The target is a Streptomyces protein predicted to be a SnoaL-like enzyme that catalyzes aldol condensation. The binding site combines a helical stretch bearing aromatic side chains with nearby loops and a partly charged strand surface.

Target sequence: MSSHQVHFVSEYLETVWNQGQTDLADKYLAADLIQHNPNLPDGREPLVEFIKGFRKQLPDARFEIKRAASSGELVFVHTHFRATATDRGSVVVEIFRLEGGLIVEHWDVRDEIPETTVSGHDVV

The binder is a nanobody, starting from this sequence: QVQLVESGGGLVQPGGSLRLSCAASGFLPSNTVMAWFRQAPGKEREGVSWLYDFLRATTYVDSVKDRFTISRHNANNTVYLQMNMLKPEDTAIYYCAAQDFTKGLLTPENAEYWGQGTQVTVSS

Folding the sequences together gives this model.
């Protein structure tokens, strides 16, 4: 159950976001997706249009999954986002709620990755 | 009625620095891409740097990488281009531009908004 949910979300991120296969979005996303990202409206359709623009503007961008876990209907994914291959990037925590085998709700938190940390360990 | 106003251009010696500002007035959606373009005498307008603040991401044309830094100050809705280690080939009129991210790549042909430009001249 939880391993399946993590694999499903990981496949979504890779297929739709990293590879840009937006024609497969209905395999993963509910049509009436509830969106909590401050820059996006509700719904699969606006998200697909955003991803299309994203792939055109940032063709080398990738989300690298660092850590993931599930709890009940929720999947939490800690990612390292890079806009280009040499970008230091940003840290993103993606949160998805799954219902009926689809992503029905999404939250995220983003922060910059500093050049150095007090501990010397990366934030990702 | 969005308006973009550039400032900070001028004459500078090779190796010097300038900071360009682009003040935006009017309403810009949070998923707006802000960018700097430049046009050297007798050449076409070309991209310099793009700010995807909503993704915590910036990109640069290779010729200015590690010398130029694009940034934004949210309190005064101003985008900056810090230009260091300036070279004669950086001489150009610099333009600020903006485009809704979902409408595709921000290029000279599809930008929704332009500033009037600010001259940067690098000569000994």
């Amino acid at each position: 159950m939880s391993s399946h949910q993590v694999h499903f979300v990981s496949e979504y991120l890779e297929t739709v976001w990293n590879q840009g296969q937006t024609d497969l979005a209905d395999k993963y996303l509910a049509a009436d997706l509830i969106q909590h990202n401050p820059n996006l409206p509700d719904g699969r359709e606006p998200l697909v249009e955003f991803i299309k623009g994203f792939r055109k503007q940032l063709p080398d961008a990738r989300f690298e999954i660092k850590r993931a876990a599930s709890s009940g209907e929720l999947v939490f994914v800690h990612t390292h986002f890079r806009a280009t291959a040499t970008d230091r990037g940003s840290v993103v925590v993606e949160i998805f709620r799954l219902e009926g085998g689809l992503i029905v709700e999404h939250w995220d938190v983003r922060d910059e990755i500093p050049e150095t940390t007090v501990s010397g360990h990366d934030v990702v | 009625q969005v308006q973009l106003v550039e400032s900070g251009g001028g004459l500078v010696q090779p190796g010097g620095s300038l900071r360009l500002s682009c003040a935006a007035s009017g309403f810009l959606p949070s998923n707006t891409v802000m960018a700097w373009f430049r046009q050297a005498p007798g050449k076409e307008r070309e991209g310099v740097s793009w700010l995807y603040d909503f993704l915590r991401a910036t990109t640069y044309v290779d010729s200015v990488k590690d010398r130029f830094t694009i940034s934004r100050h949210n309190a005064n809705n101003t985008v900056y281009l810090q230009m260091n280690m300036l070279k004669p080939e950086d001489t150009a009129i610099y333009y600020c531009a903006a485009q809704d991210f979902t409408k595709g790549l921000l290029t000279p042909e599809n930008a929704e908004y332009w500033g009037q430009g600010t001259q940067v001249t690098v000569s000994s």

Numbering runs sequentially along each chain and follows no antibody scheme. All structures and outcomes here come from computation, and none from experiment. Each variant is built on the running best, initially the starting design.

## L105I

Binder L105, in CDR3, rests against target Q57. Is L105I expected to increase affinity?

Result: No; no change is expected, and leucine stays. Isoleucine contacts target K56 and Q57, while binder R56 loses its salt bridge to target E112. Either aliphatic shape seems tolerated.

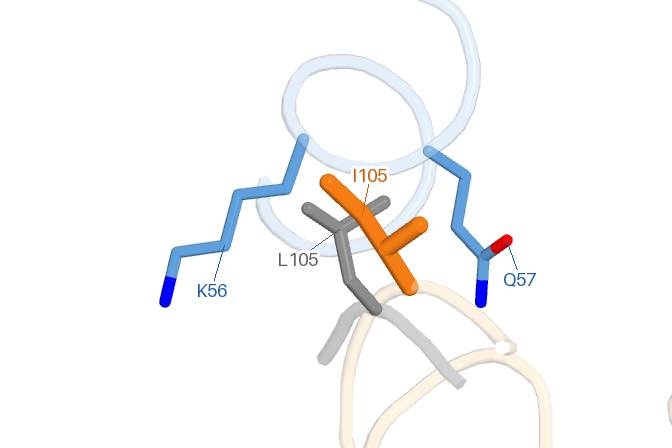
L105I beside target K56 and Q57, with the old side chain gray, the new one orange and target residues blue. Dashes in these pictures mark polar contacts in a single prediction; only those that persist from model to model count as bonds in the text.

## S30W, N31D and T107G

In the binder's CDR1, S30 hydrogen-bonds to target N39 and N31 grazes it, while T107 in CDR3 has no consistent target contact. Is the S30W, N31D, T107G variant going to bind worse?

Result: Yes, it is predicted to bind far worse and is dropped. The binder cannot be placed reliably, and no single change can be blamed.

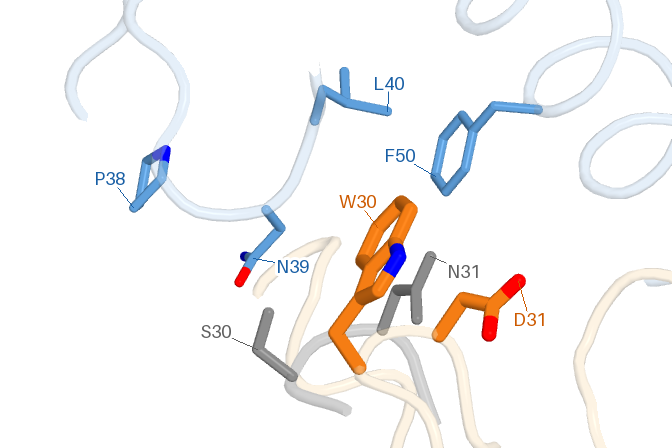
S30W and N31D with target P38, N39, L40 and F50.

## L28I

Binder L28, in CDR1, makes no lasting contact with the target. Does L28I improve or worsen binding?

Result: Neither; the prediction looks neutral, and leucine stays. Isoleucine also fails to engage the target, which probably explains the indifference.

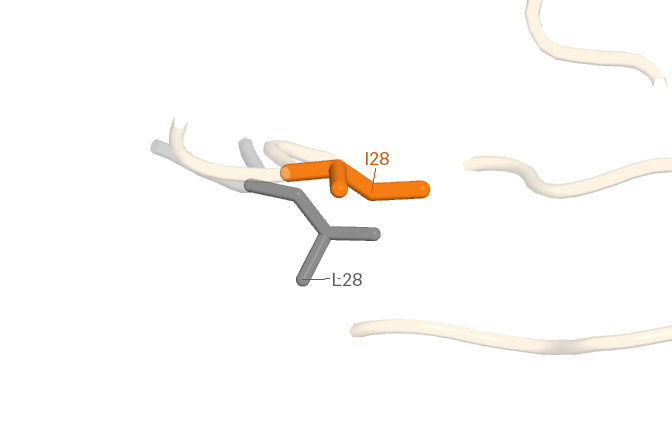
L28I, with no target residue near enough to be drawn.

## R56Q

Binder R56, in CDR2, forms a salt bridge with target E112. What effect does R56Q have on affinity?

Result: No discernible effect is predicted, so arginine stays. Glutamine lies against target R110 and D111 and hydrogen-bonds to the D111 backbone. These contacts may compensate for the missing charge pair.

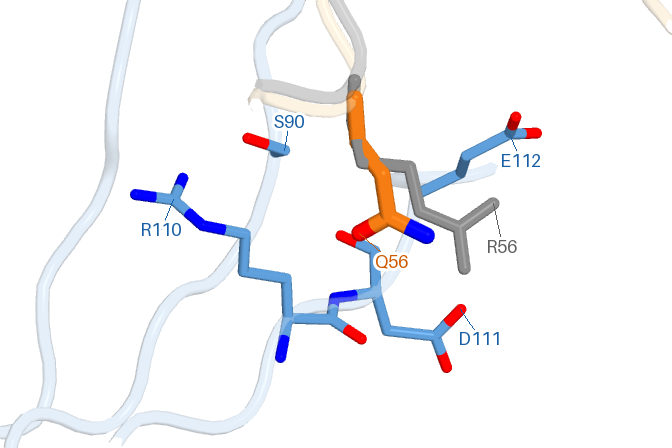
R56Q with target S90, R110, D111 and E112.

## V33H

Binder V33, in CDR1, just brushes target Q57. Does V33H push affinity up or down?

Result: Down, sharply, in the prediction, and valine stays. No reliable bound arrangement emerges. So slight a contact does not explain the loss, though a larger, more polar ring might disturb the neighbouring binder loops.

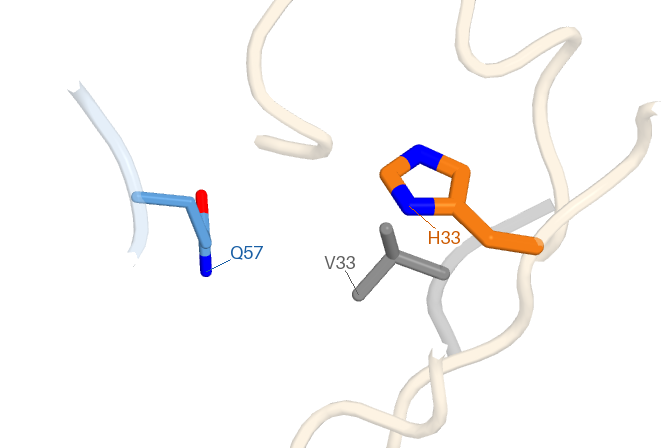
V33H beside target Q57.

## T102L

Binder T102, in CDR3, sits against target F50 on the helix. Is the T102L variant a stronger binder?

Result: Yes, it is predicted to be stronger and becomes the running best. Leucine keeps the F50 contact, and its larger, wholly nonpolar side chain probably suits an aromatic ring better than threonine does. Elsewhere, binder R56 gains contact with target R110, and binder Y52 loses contact with target Q57.

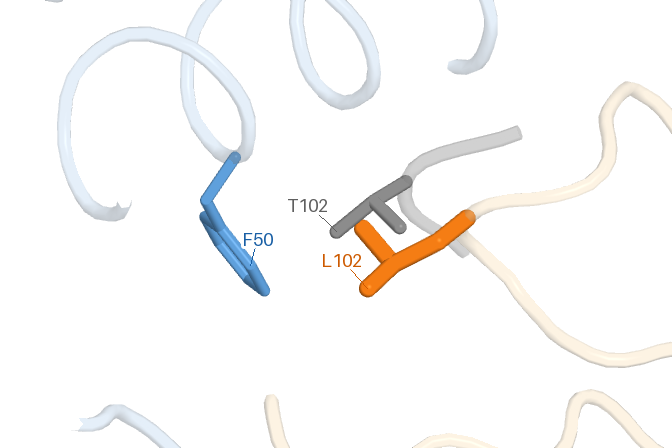
T102L beside target F50.

## G104Y

Binder G104, in CDR3, only skims target Q57 in this comparison. Is G104Y expected to increase affinity?

Result: No; a decrease is expected, so glycine stays. The tyrosine's backbone hydrogen-bonds to target Q57, and binder Y52 regains contact with that residue. These gains do not explain the decline; the loop may benefit from glycine's flexibility.

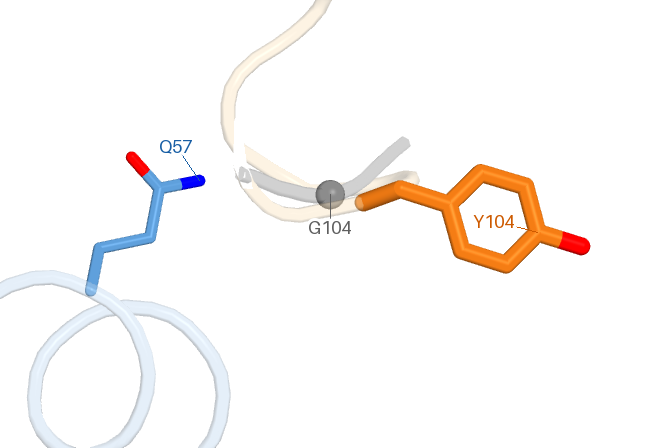
G104Y beside target Q57.

## F101N

Binder F101, in CDR3, nestles among target F50, G53, F54 and Q57, and its backbone hydrogen-bonds to Q57. Is the F101N variant going to bind worse?

Result: Yes, far worse by prediction, and it is discarded. The model finds no convincing placement. Small, polar asparagine probably cannot cover the largely nonpolar patch that the ring occupies.

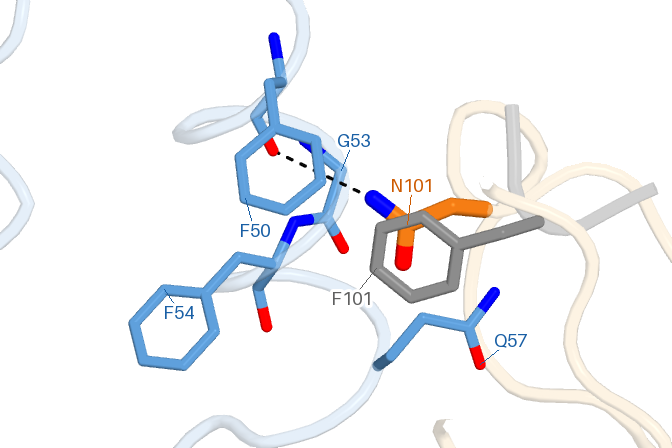
F101N with target F50, G53, F54 and Q57.

## S30Q

Binder S30 makes a hydrogen bond to N39, in a target loop. Does S30Q improve or worsen binding?

Result: Neither; computed binding is about the same, and serine stays. Glutamine loses the hydrogen bond and only grazes target P38 and N39, suggesting that this bond contributes little.

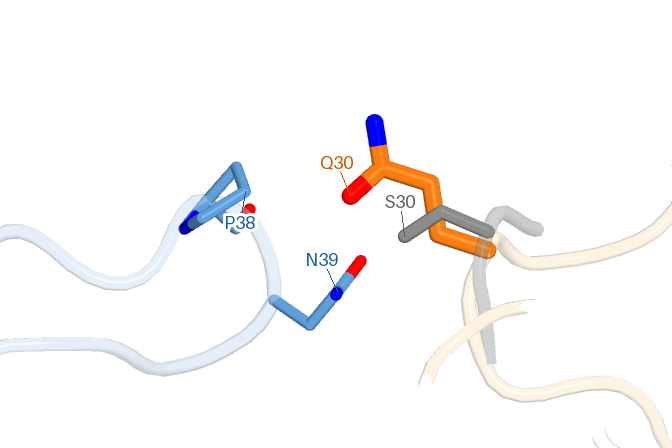
S30Q with target P38 and N39.

## T58H, F101S and L105Y

Binder T58, in CDR2, lightly touches target A83 and D87. Binder F101 covers target F50, G53, F54 and Q57, and binder L105 also meets Q57. How do T58H, F101S and L105Y together affect affinity?

Result: Predicted affinity decreases greatly, and the variant is dropped. It yields no dependable complex. Given F101N, losing the ring is a plausible cause, but the changes are not separated here.

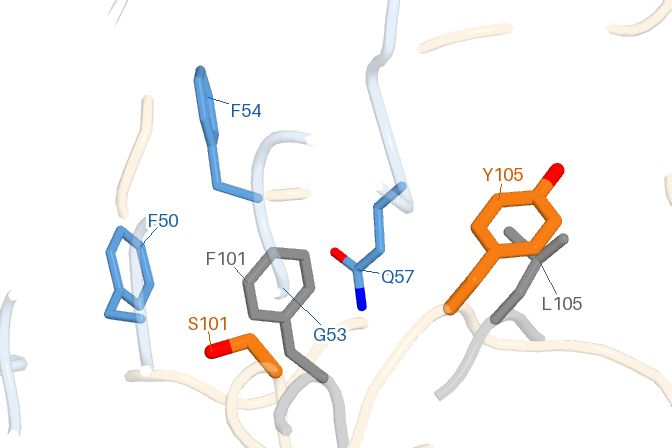
F101S and L105Y with target F50, G53, F54 and Q57.

## L55P

Binder L55, in CDR2, presses against target F50 and F54. Does L55P push affinity up or down?

Result: Down, by a large predicted margin, so leucine stays. Proline keeps both contacts and adds target F81. Binder Y52 gains target Q57 and binder F54 gains target N37 and L40, while binder R56 loses target R110.

The added contacts do not account for the outcome. Proline restricts the backbone and lacks an amide hydrogen, so it may strain CDR2.

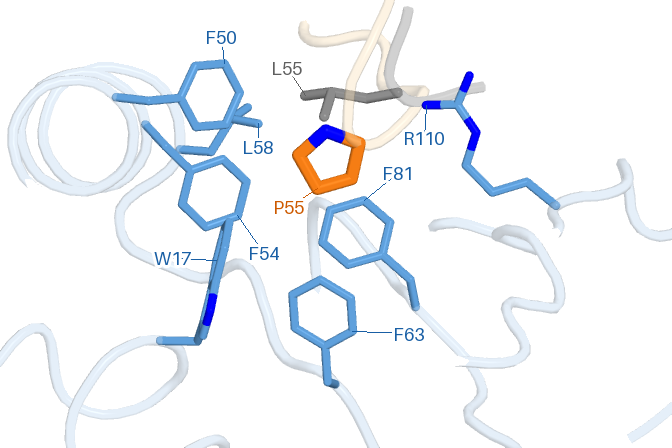
L55P among target residues including F50, F54, F81 and R110.

## F101H

Binder F101 lays its ring against the target helix at F50, G53, F54 and Q57. Is the F101H variant a stronger binder?

Result: No, it is predicted to be far weaker and is set aside. Its position on the target is uncertain. Histidine is aromatic but smaller and more polar than phenylalanine, so a ring alone is apparently not enough.

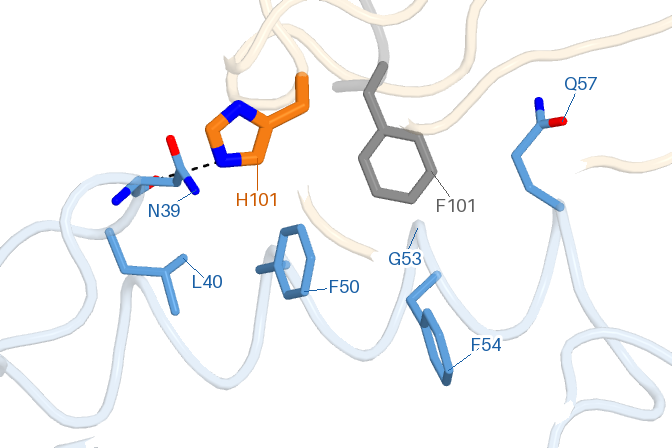
F101H with target N39, L40, F50, G53, F54 and Q57.

## R56L

In the running best, binder R56 lies against R110 on a target strand. Is R56L expected to increase affinity?

Result: Yes, an increase is expected, and R56L joins T102L in the running best. Leucine contacts target S90, R110 and D111. Removing a positive charge beside R110 may help, but glutamine does that too, with no predicted gain in the starting design. A likelier reason is leucine's nonpolar fit against the carbon-rich parts of these residues.

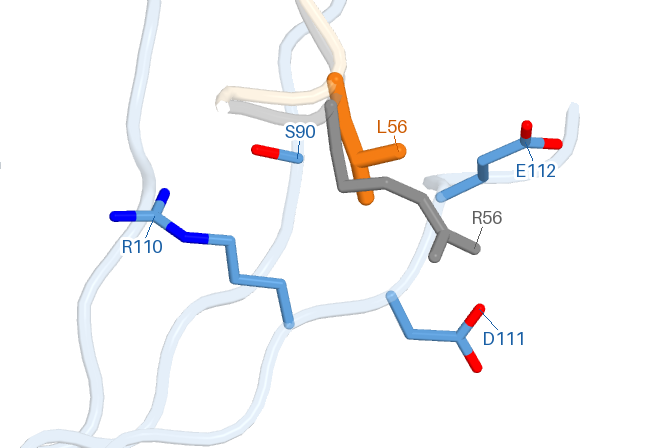
R56L with target S90, R110, D111 and E112.

## N31T, F101W and G104Y

Binder N31 brushes target N39, and binder F101 sits on target F50, G53, F54 and Q57. In this comparison, the backbones of binder F101 and G104 both hydrogen-bond to Q57. Is the N31T, F101W, G104Y variant going to bind worse?

Result: No, it is predicted to bind better, and all three changes enter the running best. Tryptophan keeps phenylalanine's contacts, reaches target L58 and hydrogen-bonds to the backbone of target F50. Binder T31 only grazes target N39 and F50, and binder Y104 skims Q57 without the backbone bond. Elsewhere, binder L55 gains target F81, binder L105 gains target Q57, and binder L56 loses target S90.

The contacts point toward tryptophan, but this variant alone cannot assign credit.

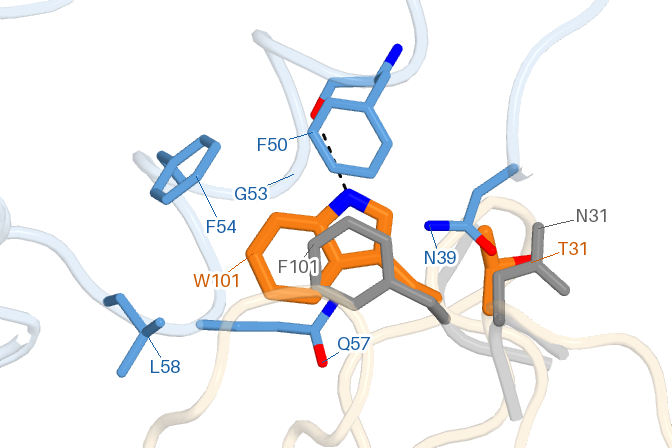
F101W and N31T with target N39, F50, G53, F54, Q57 and L58.

## W101F

Binder W101 spans target F50, G53, F54, Q57 and L58, with hydrogen bonds to Q57 and the F50 backbone. Does W101F improve or worsen binding?

Result: It worsens predicted binding, so tryptophan stays. Phenylalanine loses the F50 backbone bond and the contacts with target G53 and L58, while binder L55 loses target F50 and F81. With binder T31 and Y104 held constant, this isolates a contribution from tryptophan, probably through its broader ring and its NH donor.

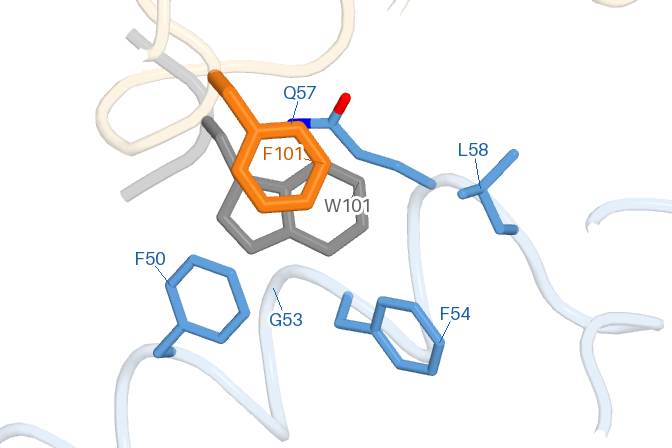
W101F with target F50, G53, F54, Q57 and L58.

## What this target wants

The best design overall carries N31T, R56L, F101W, T102L and G104Y. It is predicted to bind far better than the start, and its interface is modelled with confidence.

Final sequence: QVQLVESGGGLVQPGGSLRLSCAASGFLPSTTVMAWFRQAPGKEREGVSWLYDFLLATTYVDSVKDRFTISRHNANNTVYLQMNMLKPEDTAIYYCAAQDWLKYLLTPENAEYWGQGTQVTVSS

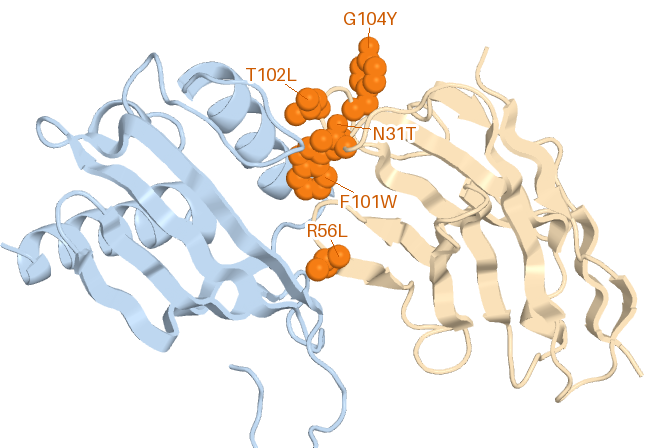
The whole final complex, with the target pale blue, the binder pale orange and side chains that differ from the start as orange spheres.

The predictions favor a nonpolar cluster over target F50 and F54. At its centre, binder position 101 needs a large, hydrophobic aromatic side chain, with tryptophan the best tested. Leucines at binder positions 55 and 102 cover the same patch, and leucine at 56 is preferred to arginine beside target R110 and D111.

Around this core, binder Y52 meets target L58, binder F54 meets target F50, and binder L105 meets target K56 and Q57. Binder S30 and K65 hydrogen-bond to target N39 and T86, respectively. The binder changes L28I, S30Q and L105I look neutral. N31T and G104Y have no demonstrated benefit of their own, and G104Y alone is predicted to hurt.

The predictions argue against smaller, polar side chains at binder position 101, proline at 55, histidine at 33, and the combination of S30W, N31D and T107G.